Substitutions in a minibinder against a LysR family regulator

The target is a LysR family transcriptional regulator from Acidaminococcus, possibly a single domain of it.

Target sequence: MEKDLVETFLTIAKVNNISEASRVLYVSQATVSYRLKQLERQVGAQLVLRQQGSRGTQLTPNGKRLLPLAQSWLSVNMAFENFQPQE

Starting binder: SELIEKVAQALKQAMEFIFERNPRESAERHREIKRLIEKIKEAEGKDFETLSQELEQLQSLLKQSGGDSGINLFLSFLQQLKSKVAKAISQ

Predicted complex (target, then binder):
């Protein structure tokens, strides 16, 4: 699972809105949708409901189950990025 | 130890997500994988070389299970972790 796919998924889950997620991430809505599709392909499950209601975006049961893994993976990525051994 | 704990937690979450629908016949393999993840968390070696060796052991254990899609996803996750550890070692 790539970092930008995971960040995009977690942002969607946090703001419950693809348009708002695109603004937070500084990318197009098309990029957000593409990253979400890529993550769903890697996981082998739909993560976000296809409902387009005015309330915004909802996670599928598999999307809710993925949250702990996605959060842990991002935390690991950040920990490795912050690691800087001295020469 | 914080980094190792984060790695162990991510491995635990990956195992739970992937093996939630495991058949009863994989229960022994599940326990072996859980035991190895706990070993990673408890490792007295705080260095990345020890972590790299333990990740290799886990990867080898999963490869014995064959090529179903859940196992392949976990193997891909492990490979990404190994790559990050290798970069940290080669600093």
């Amino acid at each position: 699972m790539e970092k930008d796919l995971v960040e995009t998924f977690l942002t969607i889950a946090k703001v419950n809105n693809i348009s708002e997620a695109s603004r937070v991430l500084y990318v197009s809505q098309a990029t957000v949708s593409y990253r979400l599709k890529q993550l769903e392909r890697q996981v082998g499950a739909q993560l976000v409901l296809r409902q387009q209601g005015s309330r915004g975006t909802q996670l599928t049961p598999n999307g809710k189950r993925l949250l702990p893994l996605a959060q842990s993976w991002l935390s690991v990525n950040m920990a490795f990025e912050n690691f800087q051994p001295q020469e | 130890s914080e980094l190792i704990e984060k790695v162990a937690q991510a491995l635990k979450q990956a195992m739970e997500f992937i093996f939630e629908r495991n058949p009863r016949e994989s229960a022994e393999r599940h326990r072996e994988i859980k035991r190895l993840i706990e070993k990673i968390k408890e490792a007295e070696g705080k260095d990345f070389e020890t972590l790299s060796q333990e990740l290799e052991q886990l990867q080898s254990l999963l490869k014995q299970s064959g090529g179903d899609s859940g196992i392949n996803l976990f193997l891909s996750f492990l490979q990404q972790l190994k790559s990050k550890v290798a970069k940290a070692i080669s600093q």

Everything we say about binding is judged from predicted structures, so structures and outcomes alike are computed rather than measured.

We begin with Lys6Arg/Phe17Gly/Lys84Arg/Ala88Glu. In the starting binder, our first template, Lys6 hydrogen-bonds to target Ser75, and Phe17 covers target Val43, Arg65, Leu66 and Leu69. Binder Lys84 hydrogen-bonds to target Asn77, and Ala88 meets target Phe80 and Phe83. In this mutant, the predicted interaction is greatly weakened. No reliable pose emerges, perhaps because we strip a ring from one hydrophobic patch and push a charge against another.

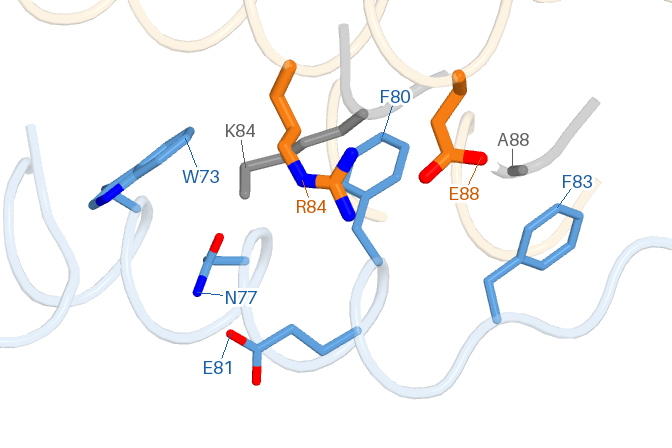
Lys84Arg/Ala88Glu near target Asn77, Phe80 and Phe83, with old side chains gray, new ones orange and target residues blue. The close-ups each come from a single predicted structure, whose polar contacts are dashed; only those that persist from model to model count as bonds in the text.

Gln80Leu/Lys84Leu changes two residues on binder helix 4 that touch target Trp73 and hydrogen-bond to the target's Met1 backbone and Asn77, respectively. Introduced into the template, the pair produces a loss in predicted binding. Both leucines still reach Trp73, but those bonds disappear and the binder shifts, so added hydrophobicity apparently does not make up for them.

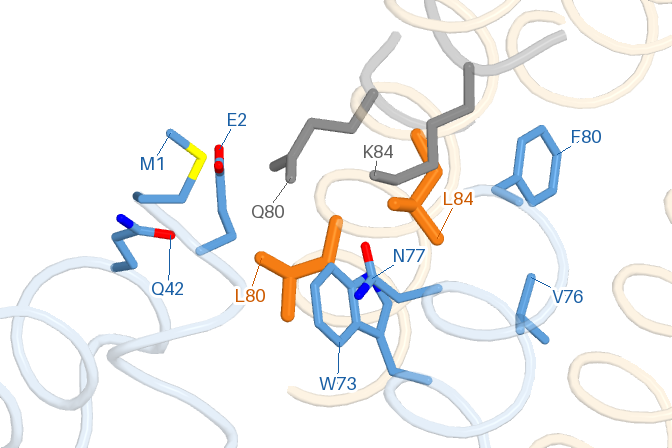
Gln80Leu/Lys84Leu with target Met1, Trp73 and Asn77.

Now take Ala14Met/Ala88Ile. Binder Ala14, on helix 1, touches target Leu69, while Ala88, on helix 4, faces target Phe80 and Phe83. The mutant shows improved binding in the prediction and becomes the template. The partners are unchanged, so larger nonpolar side chains probably fill the same spaces better, though we cannot divide the credit.

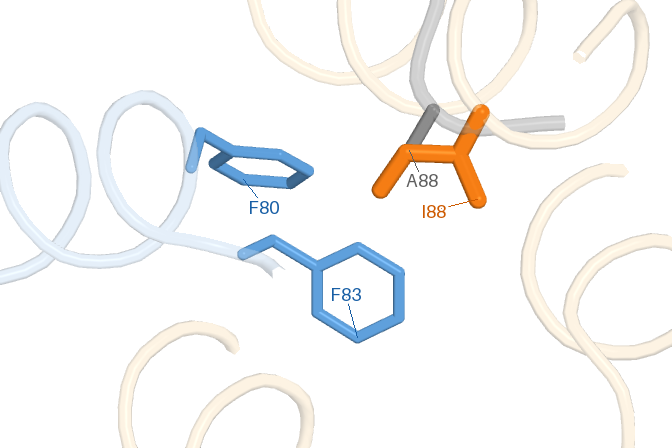
Ala88Ile beside target Phe80 and Phe83.

Val7Thr/Ile88Val alters two binder residues resting on target Phe80, the second also on Phe83. Computed binding resembles that of the template, which we keep. Binder Thr7 only grazes the target, while Val88 holds both rings, suggesting some tolerance for modest changes among branched side chains.

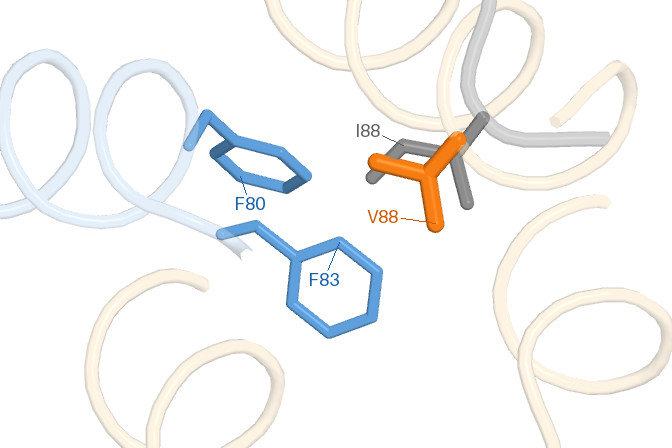
Ile88Val beside target Phe80 and Phe83.

Phe17Ser/Lys84Met replaces the ring over target Val43, Arg65, Leu66 and Leu69, and the lysine bonded to target Asn77. Here the binder is predicted to end up binding far worse. The pose moves, the serine hardly reaches the target, and the methionine keeps target Phe80 without the hydrogen bond. Either loss could matter.

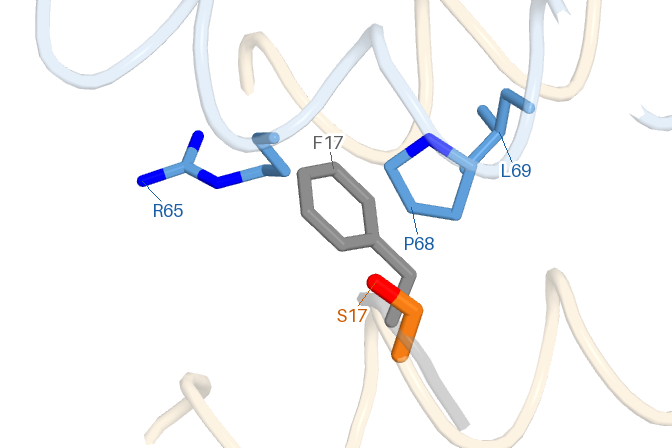
Phe17Ser near target Arg65, Pro68 and Leu69, with the old binder laid onto the new pose.

Next is Phe48Trp/Leu81Arg. Binder Phe48, on helix 3, leans on target Phe83, and Leu81 brushes target Val76 and Phe80. In this mutant, the modelled interaction is much weaker. We have no trustworthy pose to inspect, but arginine plausibly suits those nonpolar neighbours poorly, and tryptophan may be too bulky.

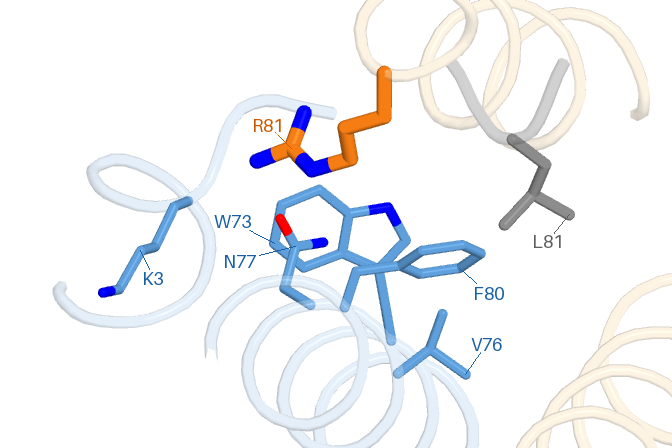
Leu81Arg near target Val76 and Phe80, with the mutant laid onto the earlier design's pose.

In Phe17His/Leu73Phe, we change the ring covering the target's Leu66 and Leu69 patch, plus a helix 4 leucine that touches target Val43. Together they produce a gain in predicted binding, giving us a new template. The binder resettles, with His17 on target Pro68 and Leu69, and Phe73 among target Met1, Leu39, Val43, Leu66, Leu69, Ala70 and Trp73. Helix 4 seems to take over this hydrophobic pocket from helix 1, although neither substitution is tested alone.

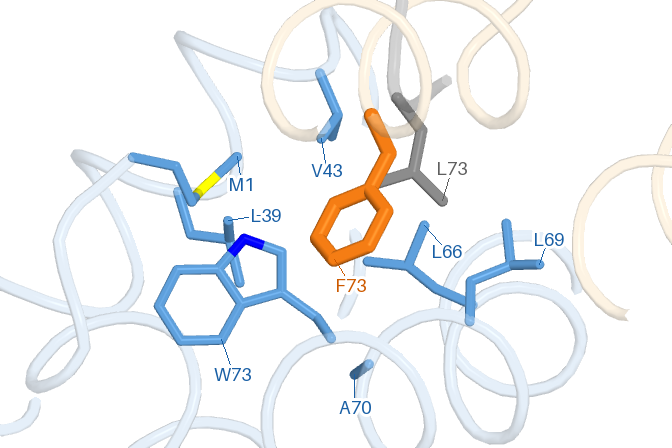
Leu73Phe among target Val43, Leu66, Leu69 and Trp73, with the old binder laid onto the new pose.

Consider Met14Trp/Lys84Val. Binder Met14 now lies against target Leu69, Ser72 and Trp73, while Lys84 reaches target Asn77 and Phe80. The mutant shows sharply reduced predicted binding and cannot be placed with confidence. Tryptophan may overfill its space, and valine cannot supply lysine's hydrogen bond.

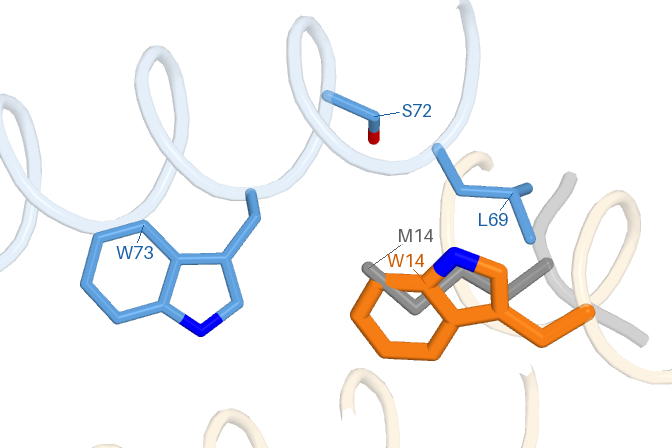
Met14Trp with target Leu69, Ser72 and Trp73.

Val7Ala/Phe48His changes the binder's valine on target Phe80 and its phenylalanine on target Phe83. Computed binding trails far behind that of the template. The pose is uncertain, so we can only infer that these target rings need more nonpolar cover than alanine and histidine offer.

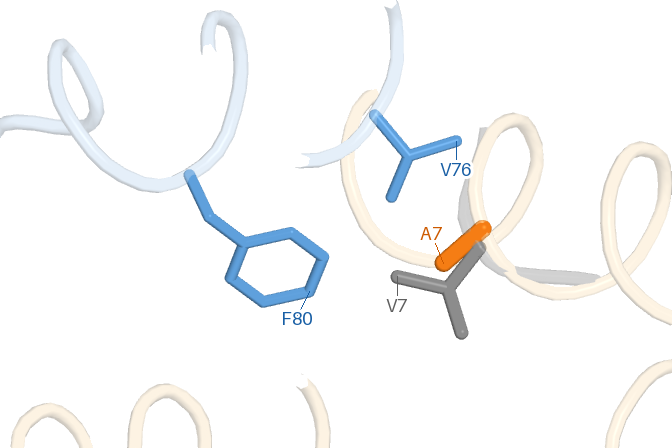
Val7Ala near target Val76 and Phe80.

Gly70Met/Ser76Leu takes us to the early turns of binder helix 4, where the glycine scarcely meets target Leu69 and the serine touches target Met1. The binder ends up binding better in the prediction, and we carry both substitutions forward. The methionine spreads over target Asn62, Arg65, Leu66 and Leu69, and the leucine adds target Gln42. They probably bury open surface around the pocket.

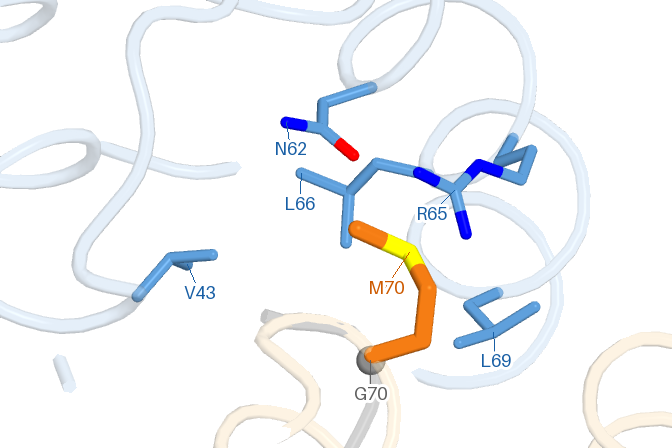
Gly70Met with target Asn62, Arg65, Leu66 and Leu69.

Met14Gln/Phe77His replaces the methionine on target Leu69, Ser72 and Trp73, and the phenylalanine on target Trp73 and Val76. In this mutant, the predicted interaction is weakened. The histidine keeps the same partners, while the glutamine bonds to the target's Leu69 backbone but leaves Trp73. A new hydrogen bond seems a poor trade for nonpolar packing here.

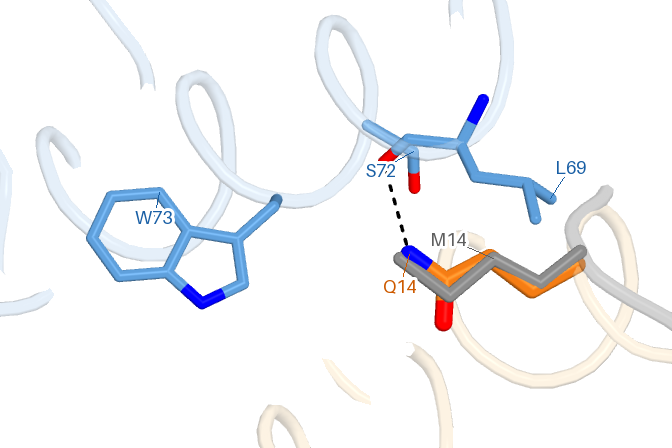
Met14Gln with target Leu69, Ser72 and Trp73.

Then we have Ile18Leu/Phe73Ile/Phe77Ala/Gln80Asn. Binder Ile18 touches target Leu69, Phe73 fills the pocket, Phe77 covers target Trp73 and Val76, and Gln80 hydrogen-bonds to target Met1 and Trp73. Put into the template, these produce a large loss in modelled binding. Binder Ile73 no longer reaches target Leu69, Ala70 or Trp73, the alanine gives up Val76, the asparagine makes neither bond, and the leucine leaves Leu69. Shortened side chains probably leave the centre underfilled.

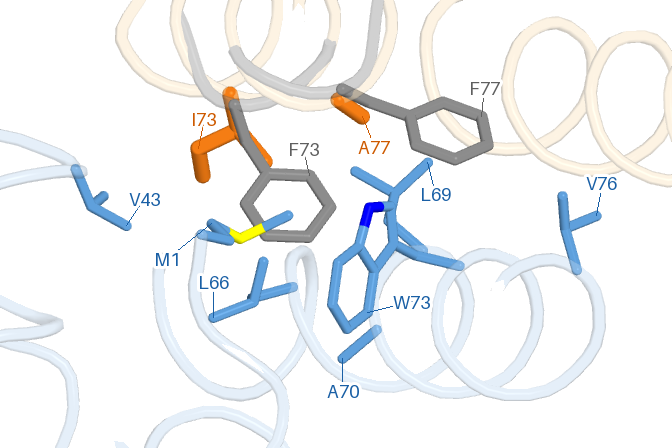
Phe73Ile/Phe77Ala with target Leu66, Leu69, Trp73 and Val76.

Val7Ala/Ser69Asp/Phe73Tyr/Gln91Asn changes the valine on target Phe80, a serine bonded to the target's Gly44 backbone, the pocket ring, and a glutamine skimming target Pro85. The mutant shows greatly reduced computed binding. Contact thins at every changed position, with the tyrosine keeping only target Leu66 and Leu69. Its hydroxyl may be unwelcome in the pocket, but the other substitutions could contribute.

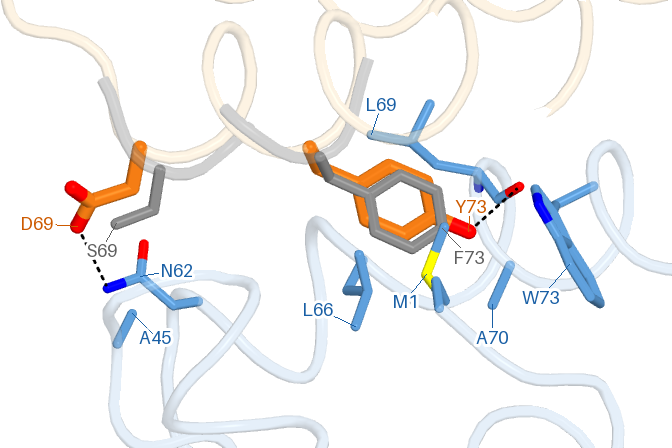
Ser69Asp/Phe73Tyr near target Asn62, Leu66 and Leu69.

With Leu3Glu/Lys84Leu, we replace a leucine lying on target Ala79, Phe80 and Phe83, and the lysine bonded to target Asn77. Predicted binding falls far short of the template's. The glutamate keeps the same neighbours, likely a costly setting for a charge, and the new leucine retains Phe80 but cannot bond to Asn77.

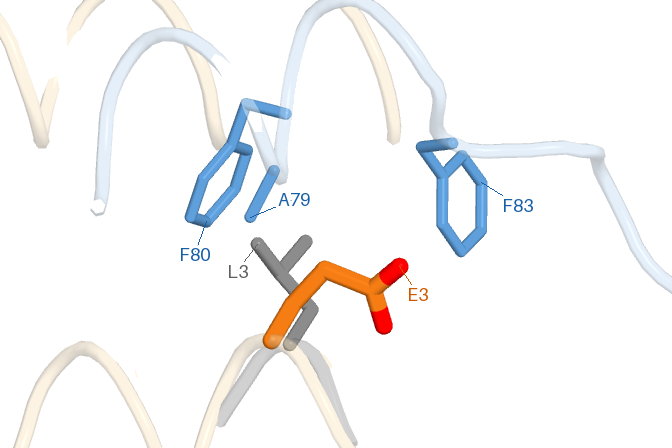
Leu3Glu against target Ala79, Phe80 and Phe83.

For Lys6Arg/Leu81Phe, the old lysine touches target Ala79 and the old leucine target Phe80. The binder is expected to end up binding worse. The arginine makes only glancing contact, while the phenylalanine gains target Trp73, Val76 and Asn77. The contacts do not readily explain this result, though the ring might crowd the interface.

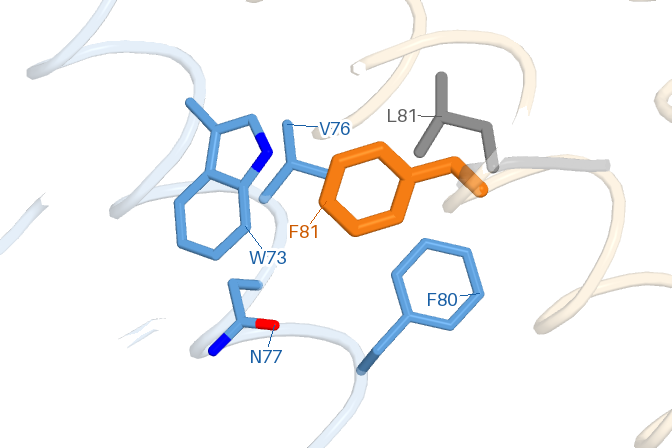
Leu81Phe among target Trp73, Val76, Asn77 and Phe80.

Lys6Gln/Phe73Tyr changes that same lysine on target Ala79, along with the ring in the pocket. In this mutant, the computed interaction is severely weakened. The glutamine keeps Ala79, but the tyrosine loses target Ala70 and Trp73. That again suggests the hydroxyl keeps the ring from seating fully.

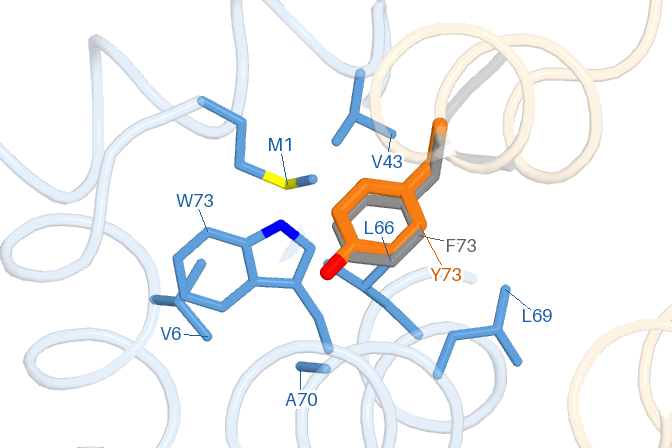
Phe73Tyr with target Leu66, Leu69, Ala70 and Trp73.

Asn72Tyr/Leu76Tyr replaces an asparagine that brushes target Val43 and a leucine on target Met1 and Gln42. In the template, the pair produces a loss in predicted binding. Binder Tyr72 gains no new partner, and Tyr76 loses target Met1, so the pocket's rim may have little use for these rings.

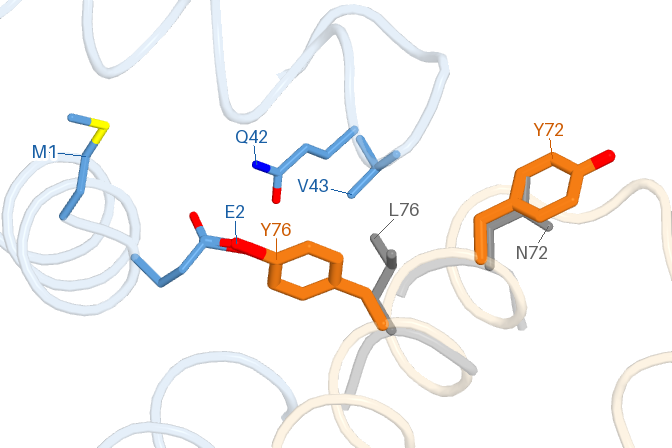
Asn72Tyr/Leu76Tyr near target Met1, Gln42 and Val43.

Now take Lys6His/Arg21Thr/Ser69Pro/Leu81Ile. Binder Lys6 touches target Ala79, Arg21 lies close to target Arg65, Ser69 meets target Val43 and Gly44, and Leu81 rests on target Phe80. The mutant shows improved predicted binding, and we keep it. The histidine hydrogen-bonds to target Ser75, and the threonine replaces a like-charge encounter with a hydrogen bond to target Arg65. The proline sits against target Val43 and Ala45, and the isoleucine adds target Val76. Relieved repulsion and closer packing may both help.

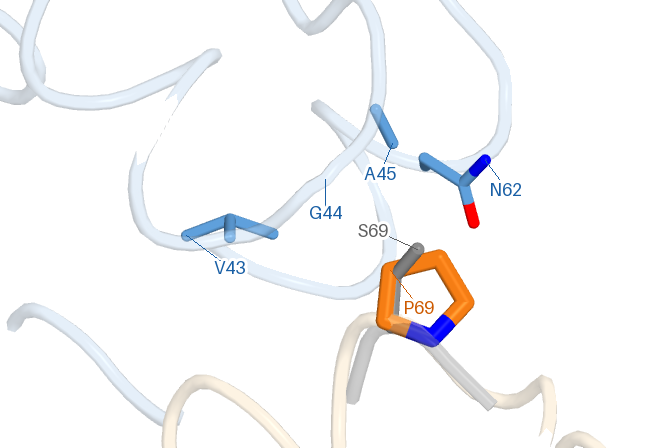
Ser69Pro beside target Val43, Gly44 and Ala45.

That mutant is the best design overall, with a confidently modelled interface and far better predicted binding than the start: SELIEHVAQALKQMMEHIFETNPRESAERHREIKRLIEKIKEAEGKDFETLSQELEQLQSLLKQSGGDPMINFFLLFLQQIKSKVAKIISQ

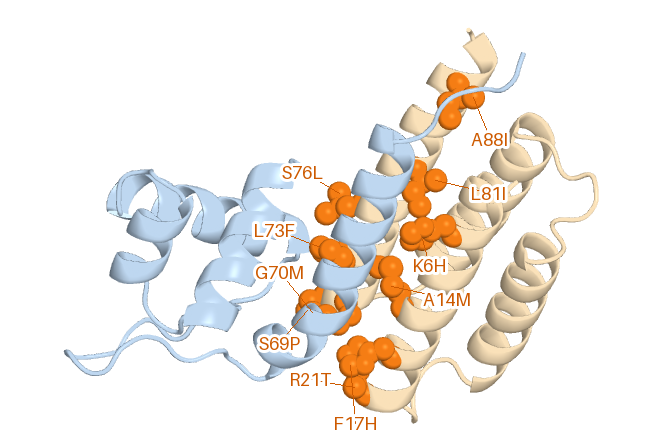
The whole final complex, with the target pale blue, the binder pale orange and side chains that differ from the start as orange spheres.

So what does this target want? Our substitutions always come in groups, so preferences at single positions are inferences. The predictions favor a largely nonpolar face built from binder helices 1 and 4. At its centre, binder Phe73 fills the pocket around target Leu66, Leu69 and Trp73, supported by the binder's Met14, Met70, Leu76 and Phe77. Further along, the binder's Leu3, Val7, Phe48, Ile81, Val85 and Ile88 cover the target's Phe80 and Phe83 patch.

Around that core, the predictions favor keeping binder Gln80, which hydrogen-bonds to target Trp73, and binder Lys84, although its bond to target Asn77 is not seen in the final model. They also favor a ring at binder position 17 and an uncharged hydrogen-bonding residue at 21, facing target Arg65. They argue against charges at binder positions 3, 81 and 88, tyrosine or isoleucine at 73, very small side chains at 7, 17 and 77, and bulky aromatics at 14, 76 and 81.